Substitutions in a minibinder against an Htaa domain-containing protein

The target was an Htaa domain-containing protein from Thermomonosporaceae.

Target sequence, possibly a single domain: MATEIGRRELIGKGGRLVPAVGAGALLAAALAPGRASADTAAHRGFALPGTWSITIANLDVPDYPPEPGLFAFSRDGLLIGTGASRIVGFGTWKATGAAAFTVDYRHFVISDAGKVTGTVQVQQQGTLLSPTKVELTGQASQVDLDGNVVVTFRARSTGTRYGFGPADLGA

Starting minibinder: EPHGFSLSDKAYDAIKKALKKMAKNGEETATIDVTSTDEDGKERTSTYNLRLDTLNGKPYIVIASGTSN

Backbone model:
Amino acid sequence: MATEIGRRELIGKGGRLVPAVGAGALLAAALAPGRASADTAAHRGFALPGTWSITIANLDVPDYPPEPGLFAFSRDGLLIGTGASRIVGFGTWKATGAAAFTVDYRHFVISDAGKVTGTVQVQQQGTLLSPTKVELTGQASQVDLDGNVVVTFRARSTGTRYGFGPADLGA
Amino acid sequence: EPHGFSLSDKAYDAIKKALKKMAKNGEETATIDVTSTDEDGKERTSTYNLRLDTLNGKPYIVIASGTSN
Repeated sequence: MATEIGRRELIGKGGRLVPAVGAGALLAAALAPGRASADTAAHRGFALPGTWSITIANLDVPDYPPEPGLFAFSRDGLLIGTGASRIVGFGTWKATGAAAFTVDYRHFVISDAGKVTGTVQVQQQGTLLSPTKVELTGQASQVDLDGNVVVTFRARSTGTRYGFGPADLGA
Repeated sequence: EPHGFSLSDKAYDAIKKALKKMAKNGEETATIDVTSTDEDGKERTSTYNLRLDTLNGKPYIVIASGTSN
């Protein structure tokens, strides 16, 4: 319910970030802020919207090499994508600074028997290293059908934009 | 098998069992081995070092480290 898109406050509050608990504190780079309030600037003019090839790494599971994924970030703050698992994930993103953003998304876990057994829930802080390159760090959890967290991992992702460039989407 | 940010079924089941045992016994850490067979029939054994943590009064596992042979 905290979707106050029409609310225009905090303009020029200077990109001060309030990281989520446990996600690590990451200050946005001291880039010139856009112009609108944090809510409006989060989507308008930010270079993230578009499609990305994102390499996904689960840093705490020894048998899992980095895996490819394809992710789409909409201007309206939606995030949809899938990795090599082929299970589509859904979530949201928002800008937290001139080159900083957060993602929160999840997808179902399907057992070898073909049953949904829970979800993977991913929370990461991201940085636009350039208009075509991103890096994200944070954590992922595997959560059972009762909503209990079973296990957490450190997560890292790196990505390269494909398709139309940022000027076509954010200018 | 593709995994994304999830564990294999074998590793997940083993970790769930470890979680229940550690929570029941008050064990803060444990080491488990998970052996799986890939599609070539080759066995792999991964060792997981687990730490028990709590969220909202409910226990869960943090993987502190893992290795495979």

All structures and binding effects described here were computed, and none was measured.

The first variant was E1S+G66S. Binder Glu1 lay near the like-charged Asp112 of the target, and Gly66, on the binder's third strand, only grazed target Asp60 and Pro62. Predicted affinity was higher, and this variant became the current lead. Ser1 made no lasting contact, while Ser66 formed a hydrogen bond to the backbone of target Asp60. Relief of charge repulsion and the added bond could each have helped, but they were not tested separately.

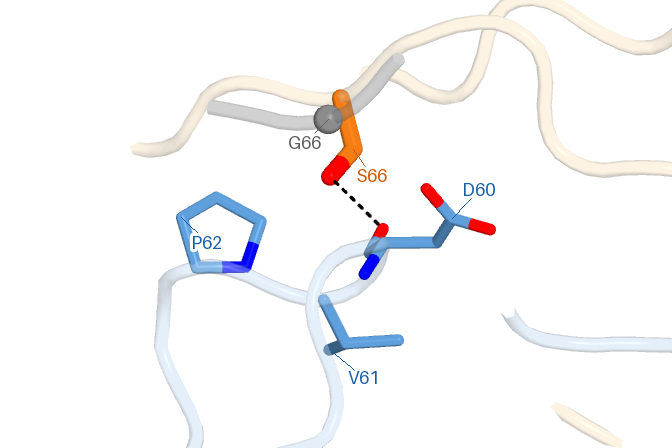
G66S beside target Asp60, Val61 and Pro62, with the old residue in gray, the new one in orange and target residues in blue. These views use one predicted model apiece and draw its polar contacts as dashes; only those that persist from model to model count as bonds in the text.

Y12M+V62H changed the binder's helix and third strand. Tyr12 had rested against target Gln142 and Val150, and Val62 had just reached target Thr152. Computed binding went down sharply, and the substitutions were dropped. The complex could not be modelled reliably, so there were no new contacts to interpret. Either the lost aromatic ring or the larger, more polar histidine might have been responsible.

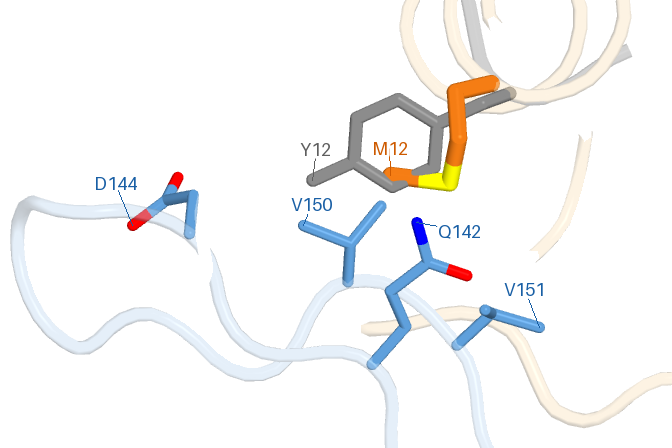
Y12M with target Gln142, Asp144, Val150 and Val151.

I61Y replaced a third-strand isoleucine whose backbone paired with target Val150 and Thr152 and whose side chain lay on Val151. The substitution was predicted to weaken binding greatly and was not kept. No dependable bound arrangement emerged. A tyrosine ring may be too bulky for a site where binder and target strands have to approach closely enough to pair.

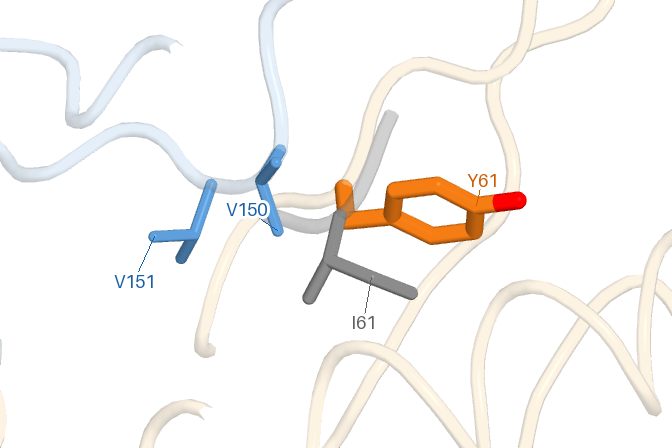
I61Y laid onto the earlier design's pose, next to target Val150 and Val151.

N69S altered the binder's C-terminal residue, which had no persistent contact with the target. Predicted affinity was about the same, and the current lead stood. Serine found no partner either, as might be expected when one small polar residue replaces another outside the interface.

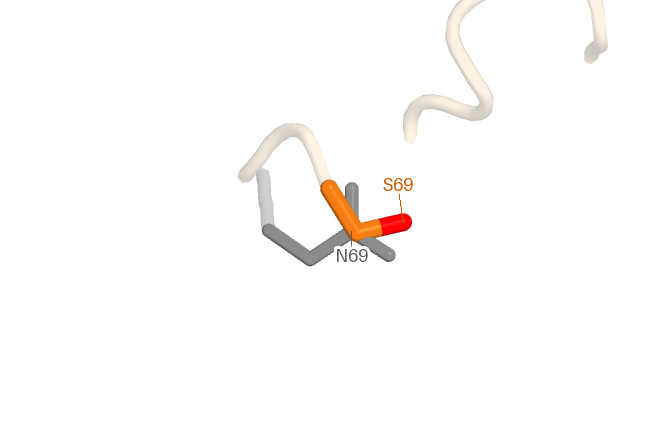
N69S, with no target residue near enough to be drawn.

P2E acted on the binder's N-terminal loop, where Pro2 sat against target Ala84. Computed binding hardly moved, so proline stayed. Glu2 lay against target Tyr64, and binder Phe5 gained contact with target Phe153. Meanwhile binder His3 lost its contacts with target Tyr64 and Glu67, and binder Ser46 lost its hydrogen bond to target Asp63. These gains and losses may have roughly cancelled.

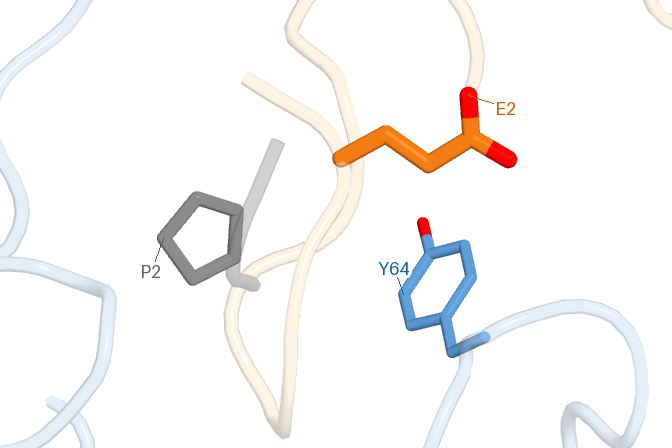
P2E near target Tyr64, with the old binder laid onto the new pose.

L19T+Y48Q put smaller polar residues at two positions. Leu19, in the binder's helix, had covered target Val150, and Tyr48, on its second strand, had brushed target Val61. Predicted affinity was much lower, and the pair was set aside. Neither new residue held a contact with the target. The binder shifted, and although its Leu7 and Ser66 gained packing, its Pro2 and His3 lost their contacts. Uncovering the target's valines was a plausible cost, though the share of each substitution was unknown.

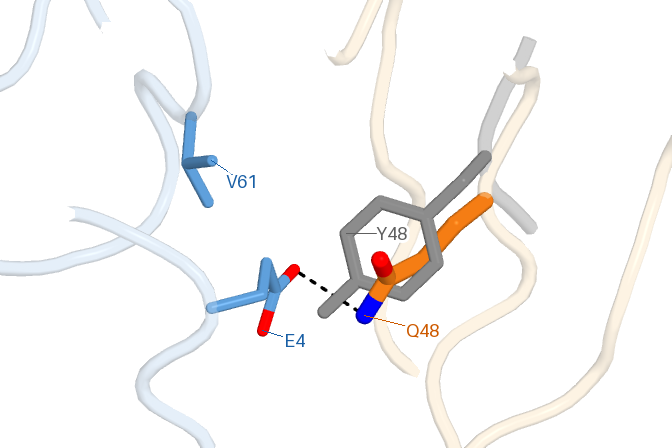
Y48Q with target Glu4 and Val61.

In D9Y, the residue replaced was a helix aspartate that touched target Ser111 and Asp112, bonding to the backbone of the latter despite their shared negative charge. The substitution was predicted to leave binding essentially unchanged and was not adopted. Tyr9 lay along target Ile110, Ser111 and Asp112, with its hydrogen bond now going to the Ile110 backbone. Since removing the charge brought no net gain, repulsion at this position was probably not a major limitation.

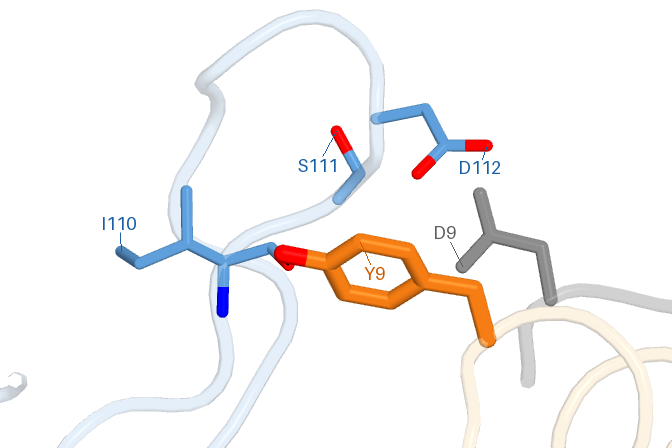
D9Y against target Ile110, Ser111 and Asp112.

G4Y+F5Q changed neighbors in the binder's N-terminal loop. The Gly4 backbone had hydrogen-bonded to target Asn58 and Glu67, and Phe5 had occupied a largely hydrophobic target patch including Ile56, Val120, Val122, Ala140 and Ala155. Computed binding went down steeply, leaving the current lead in place. Tyr4 touched target Glu67 without the former backbone bonds, and Gln5 had left the patch, only skimming target Tyr64, Glu67 and Ser85. A polar amide is poorly suited to such a patch, and the loop may also have needed the flexibility of glycine. The two effects could not be separated.

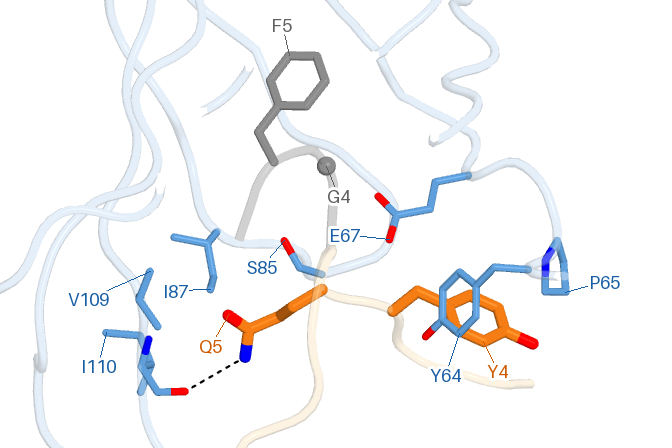
G4Y+F5Q with target residues including Tyr64, Glu67 and Ser85, the old binder laid onto the new pose.

Y12L changed only the helix tyrosine that lay across target Gln142 and Val150. Predicted affinity was far lower, and tyrosine was retained. Leu12 still reached Gln142 but no longer Val150, and the binder moved, losing the contacts of its Pro2 and His3. Hydrophobic character alone appeared insufficient here. The reach and flat face of tyrosine probably let it span both target residues.

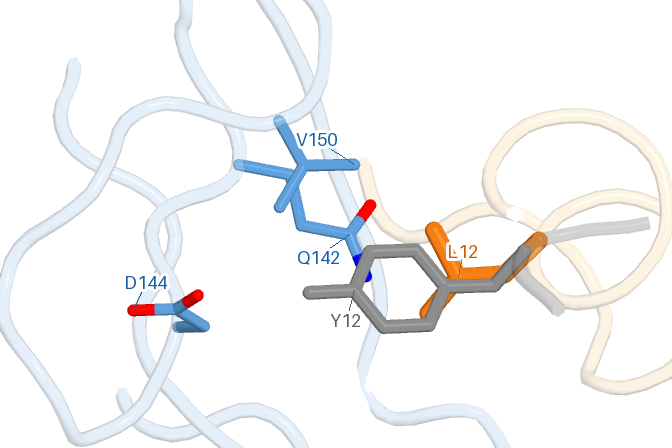
Y12L beside target Gln142, Asp144 and Val150.

F5L exchanged the binder phenylalanine seated among target Ile56, Val120, Val122, Ala155 and their neighbors. Computed binding stayed about level, and the current lead kept Phe5. Leu5 preserved much of the packing, including that on target Ile56, Val122, Ala140 and Ala155, and made a backbone hydrogen bond to target Asn58. This suggested that the patch accepts a sizeable hydrophobic side chain whether or not it is aromatic.

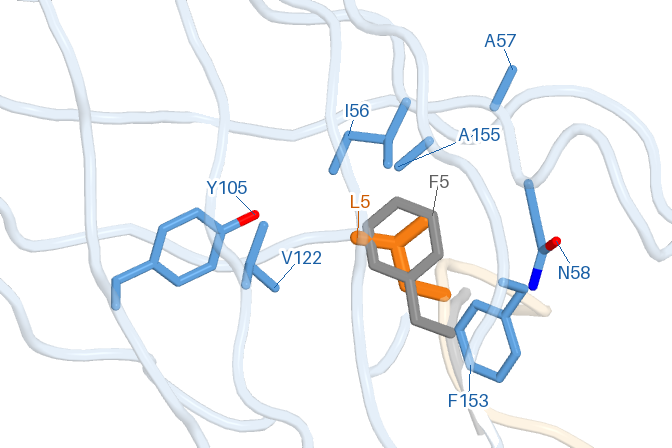
F5L among target Ile56, Ala57, Asn58, Tyr105, Val122, Phe153 and Ala155.

I61S placed a small polar residue where binder Ile61 had covered target Val151 and paired with the backbone of Val150 and Thr152. It was predicted to weaken binding severely and was discarded. Ser61 kept the strand pairing and even added a hydrogen bond to the Val150 backbone, but the packing on Val151 disappeared, as did that of binder Pro2 and His3. The extra bond apparently could not make up for the lost nonpolar contact. Together with I61Y, this pointed to a need for a hydrophobic side chain of moderate size.

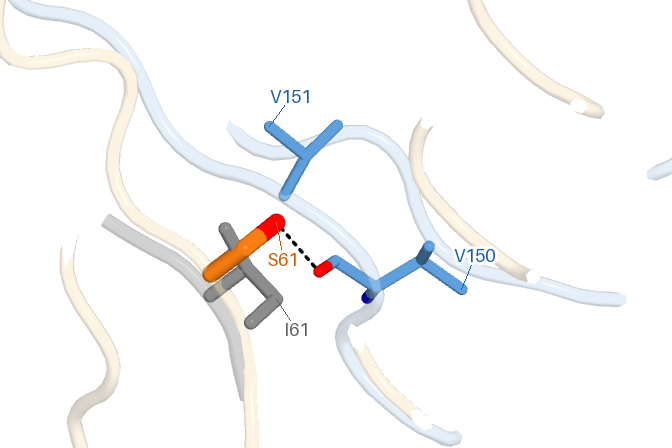
I61S with target Val150 and Val151.

D9E added one methylene to the binder aspartate that touched target Ser111 and Asp112 and bonded to the Asp112 backbone. Computed binding went up, and the variant became the current lead, now carrying E1S+D9E+G66S. Glu9 made the same contacts and remained near the like charge. Elsewhere, binder Pro2 reached target Glu67, and binder Phe5 traded target Ala57, Asn58 and Ala140 for packing on Tyr105 and a backbone hydrogen bond to His107. The contacts at position 9 did not explain the gain, though the longer side chain may have let the preceding loop settle differently.

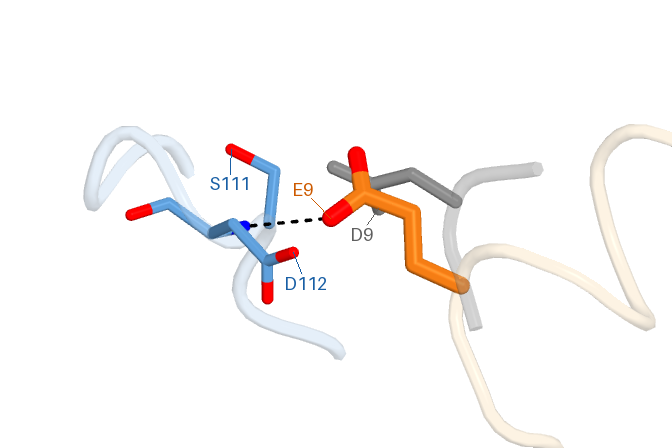
D9E next to target Ser111 and Asp112.

L7Y+Y12F altered two binder residues facing the same area. Leu7 had touched target Val61, Val151 and Phe153 and made a backbone hydrogen bond to Gln142, while Tyr12 lay on target Gln142, Val150 and Val151. Predicted affinity was much lower than for the current lead, and neither change was kept. In a displaced pose, Tyr7 retained Val151 and Phe153 but lost Val61 and the backbone bond, and Phe12 exchanged Val151 for target Asp144. Crowding at position 7 was one possible cause, and the missing hydroxyl at position 12 was another.

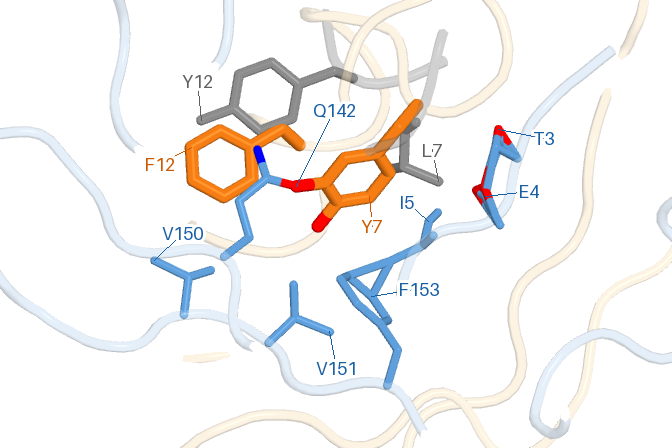
L7Y+Y12F with target residues including Gln142, Val150, Val151 and Phe153.

P2Y introduced an aromatic ring where binder Pro2 met target Glu67 and Ala84. There was no appreciable change in predicted affinity, and proline remained. Tyr2 kept both contacts and extended to target Pro68 and Ser85. As with P2E, the position seemed tolerant, and touching more of the target there brought no evident benefit.

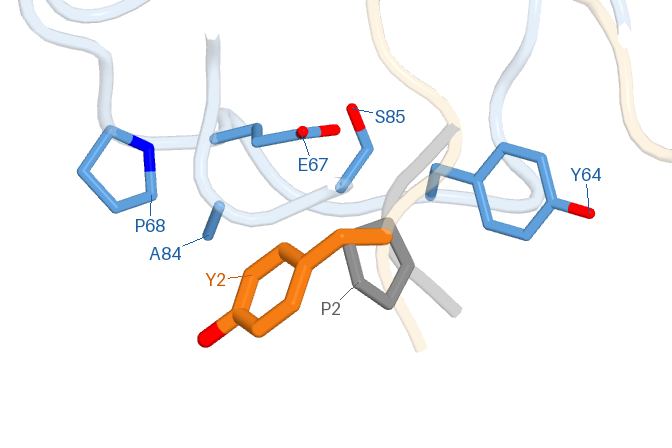
P2Y near target Tyr64, Glu67, Pro68, Ala84 and Ser85.

I15V+I61R changed two binder isoleucines that both rested on target Val151, with Ile61 also pairing to the backbone of Val150 and Thr152. Computed binding went down by a wide margin, and the variant was dropped. Val15 made only glancing contact with target Val150, while Arg61 lost the strand pairing and lay near the positive charge of target Arg154 as the binder shifted. Repulsion and lost hydrophobic packing would fit the earlier results at position 61, although the shorter residue at 15 may have contributed.

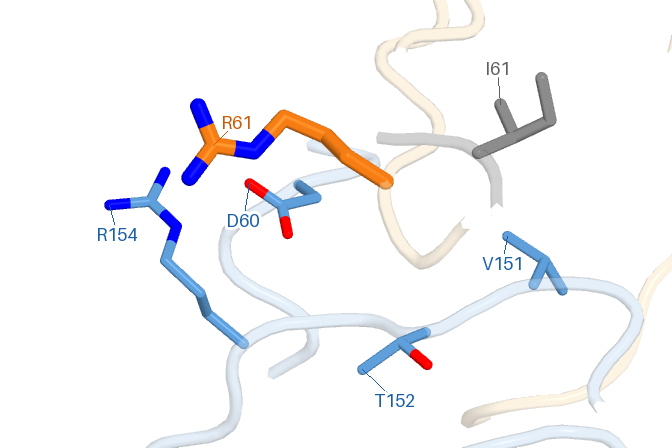
I61R with target Asp60, Val151, Thr152 and Arg154, the old binder laid onto the new pose.

P2L+L19W replaced the binder proline beside target Glu67 and Ala84 and the helix leucine on target Val150. The pair was predicted to weaken binding greatly and was not carried forward. The binder's placement was too uncertain to assign contacts. Because position 2 had accepted glutamate and tyrosine, the bulky tryptophan was the likelier cause, but it was never tested alone.

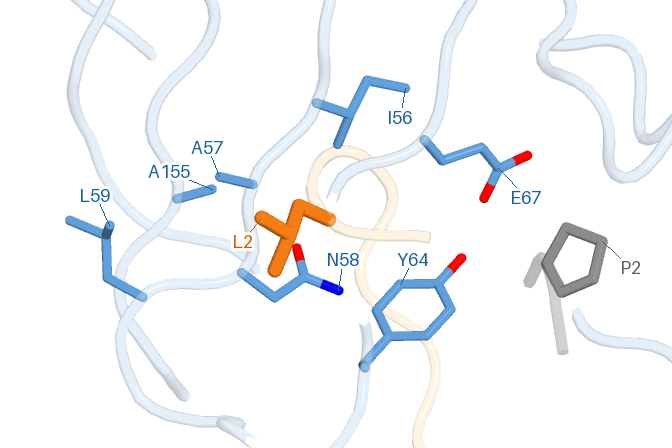
P2L laid onto the earlier design's pose, with target residues including Ile56, Asn58, Tyr64 and Glu67.

V62L enlarged a binder residue that had only marginal contact with target Thr152. Predicted affinity was far lower, so valine stayed. Leu62 touched Thr152 just as lightly. Binder Leu55 gained contact with target Val149, while binder Pro2 lost its packing and His3 its backbone bond to target Glu67. The local contacts did not account for so large a loss. Beta-branched valine favors strand geometry and may have supported the binder's third strand, which would also fit the result with histidine in Y12M+V62H.

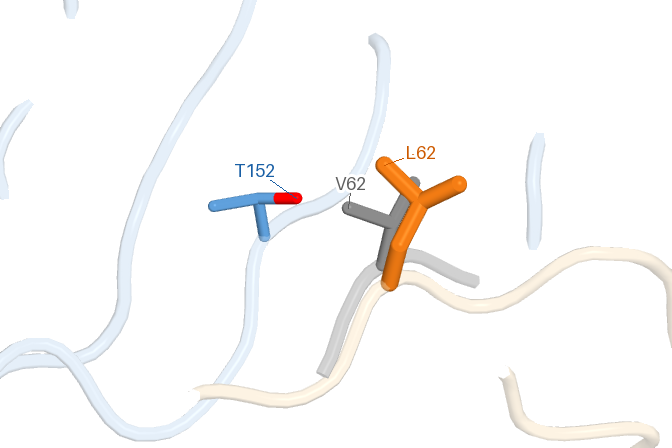
V62L beside target Thr152.

I63T changed the next residue on that strand, an isoleucine that lay against target Asp60, Val151 and Phe153 and paired with the Thr152 backbone. Computed binding went down heavily, and the current lead was unchanged. Thr63 still touched Val151 and Phe153 but lost Asp60 and the backbone pairing. The binder repositioned, gaining a hydrogen bond from its Tyr48 to target Tyr64 and losing contacts at its Pro2 and Gly4. Threonine is also beta-branched, so its smaller size and greater polarity were the likely problems.

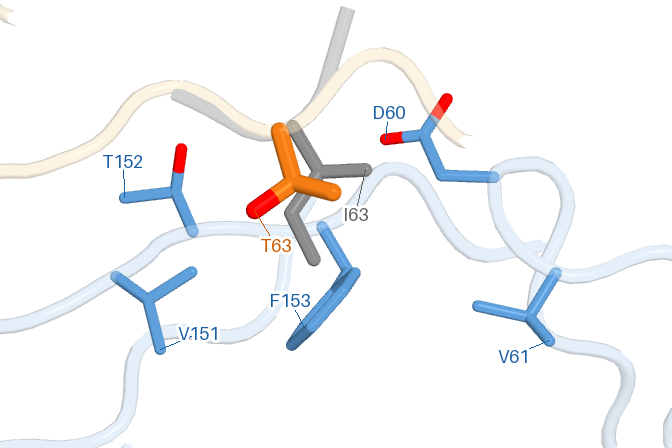
I63T among target Asp60, Val61, Val151, Thr152 and Phe153.

A11L lengthened an alanine in the binder's helix that had made no sustained contact with the target. The substitution was predicted to strengthen binding, and the variant became the current lead. Leu11 reached target Val61, while binder Ser6 gained packing on target Val120 and binder Ser68 hydrogen-bonded to target Asp63. Leucine probably bridged a gap to a nonpolar surface that alanine was too short to cover.

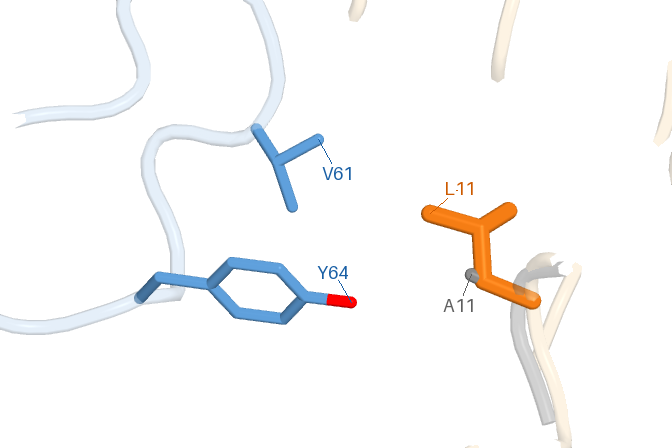
A11L with target Val61 and Tyr64.

The best design overall carried E1S+D9E+A11L+G66S. Its predicted affinity was far higher than that of the starting minibinder, and its interface was modelled with confidence.

Final sequence: SPHGFSLSEKLYDAIKKALKKMAKNGEETATIDVTSTDEDGKERTSTYNLRLDTLNGKPYIVIASSTSN

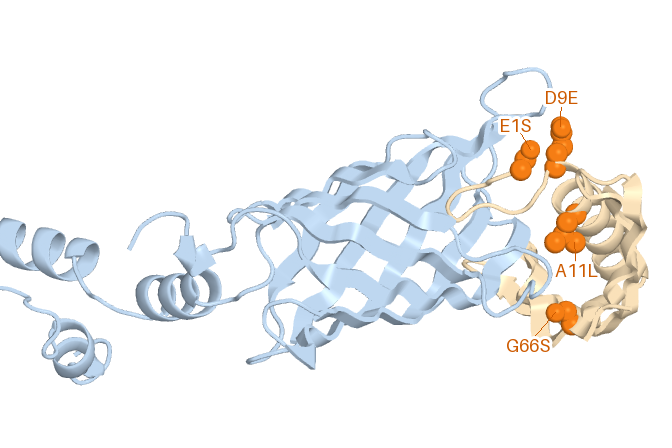
The whole final complex, with the target in pale blue, the binder in pale orange and the side chains of E1S+D9E+A11L+G66S as orange spheres.

The predictions favored a binder that paired its third strand with target Val150 and Thr152 and covered the nonpolar side chains of target Val150, Val151 and Phe153. On the binder, that meant isoleucine at 61 and 63, valine between them, and tyrosine at 12, each supported by a single substitution. Binder Leu7, Ile15 and Leu19 completed this cover, though they were changed only in pairs. A second anchor was phenylalanine or leucine at binder position 5, preceded by glycine and seated near target Ile56, Val122 and Ala155. The computed gains came from leucine at 11 reaching target Val61, glutamate at 9, and serines introduced together at 1 and 66. Single substitutions at binder positions 2 and 69 made little difference.

The predictions argued against polar or charged residues at the hydrophobic anchors, against leucine at 12 or 62, and against a large aromatic ring at 61, and possibly at 7 and 19. They favored adding contacts around the edge of the interface while leaving the paired strand and its close-fitting side chains intact.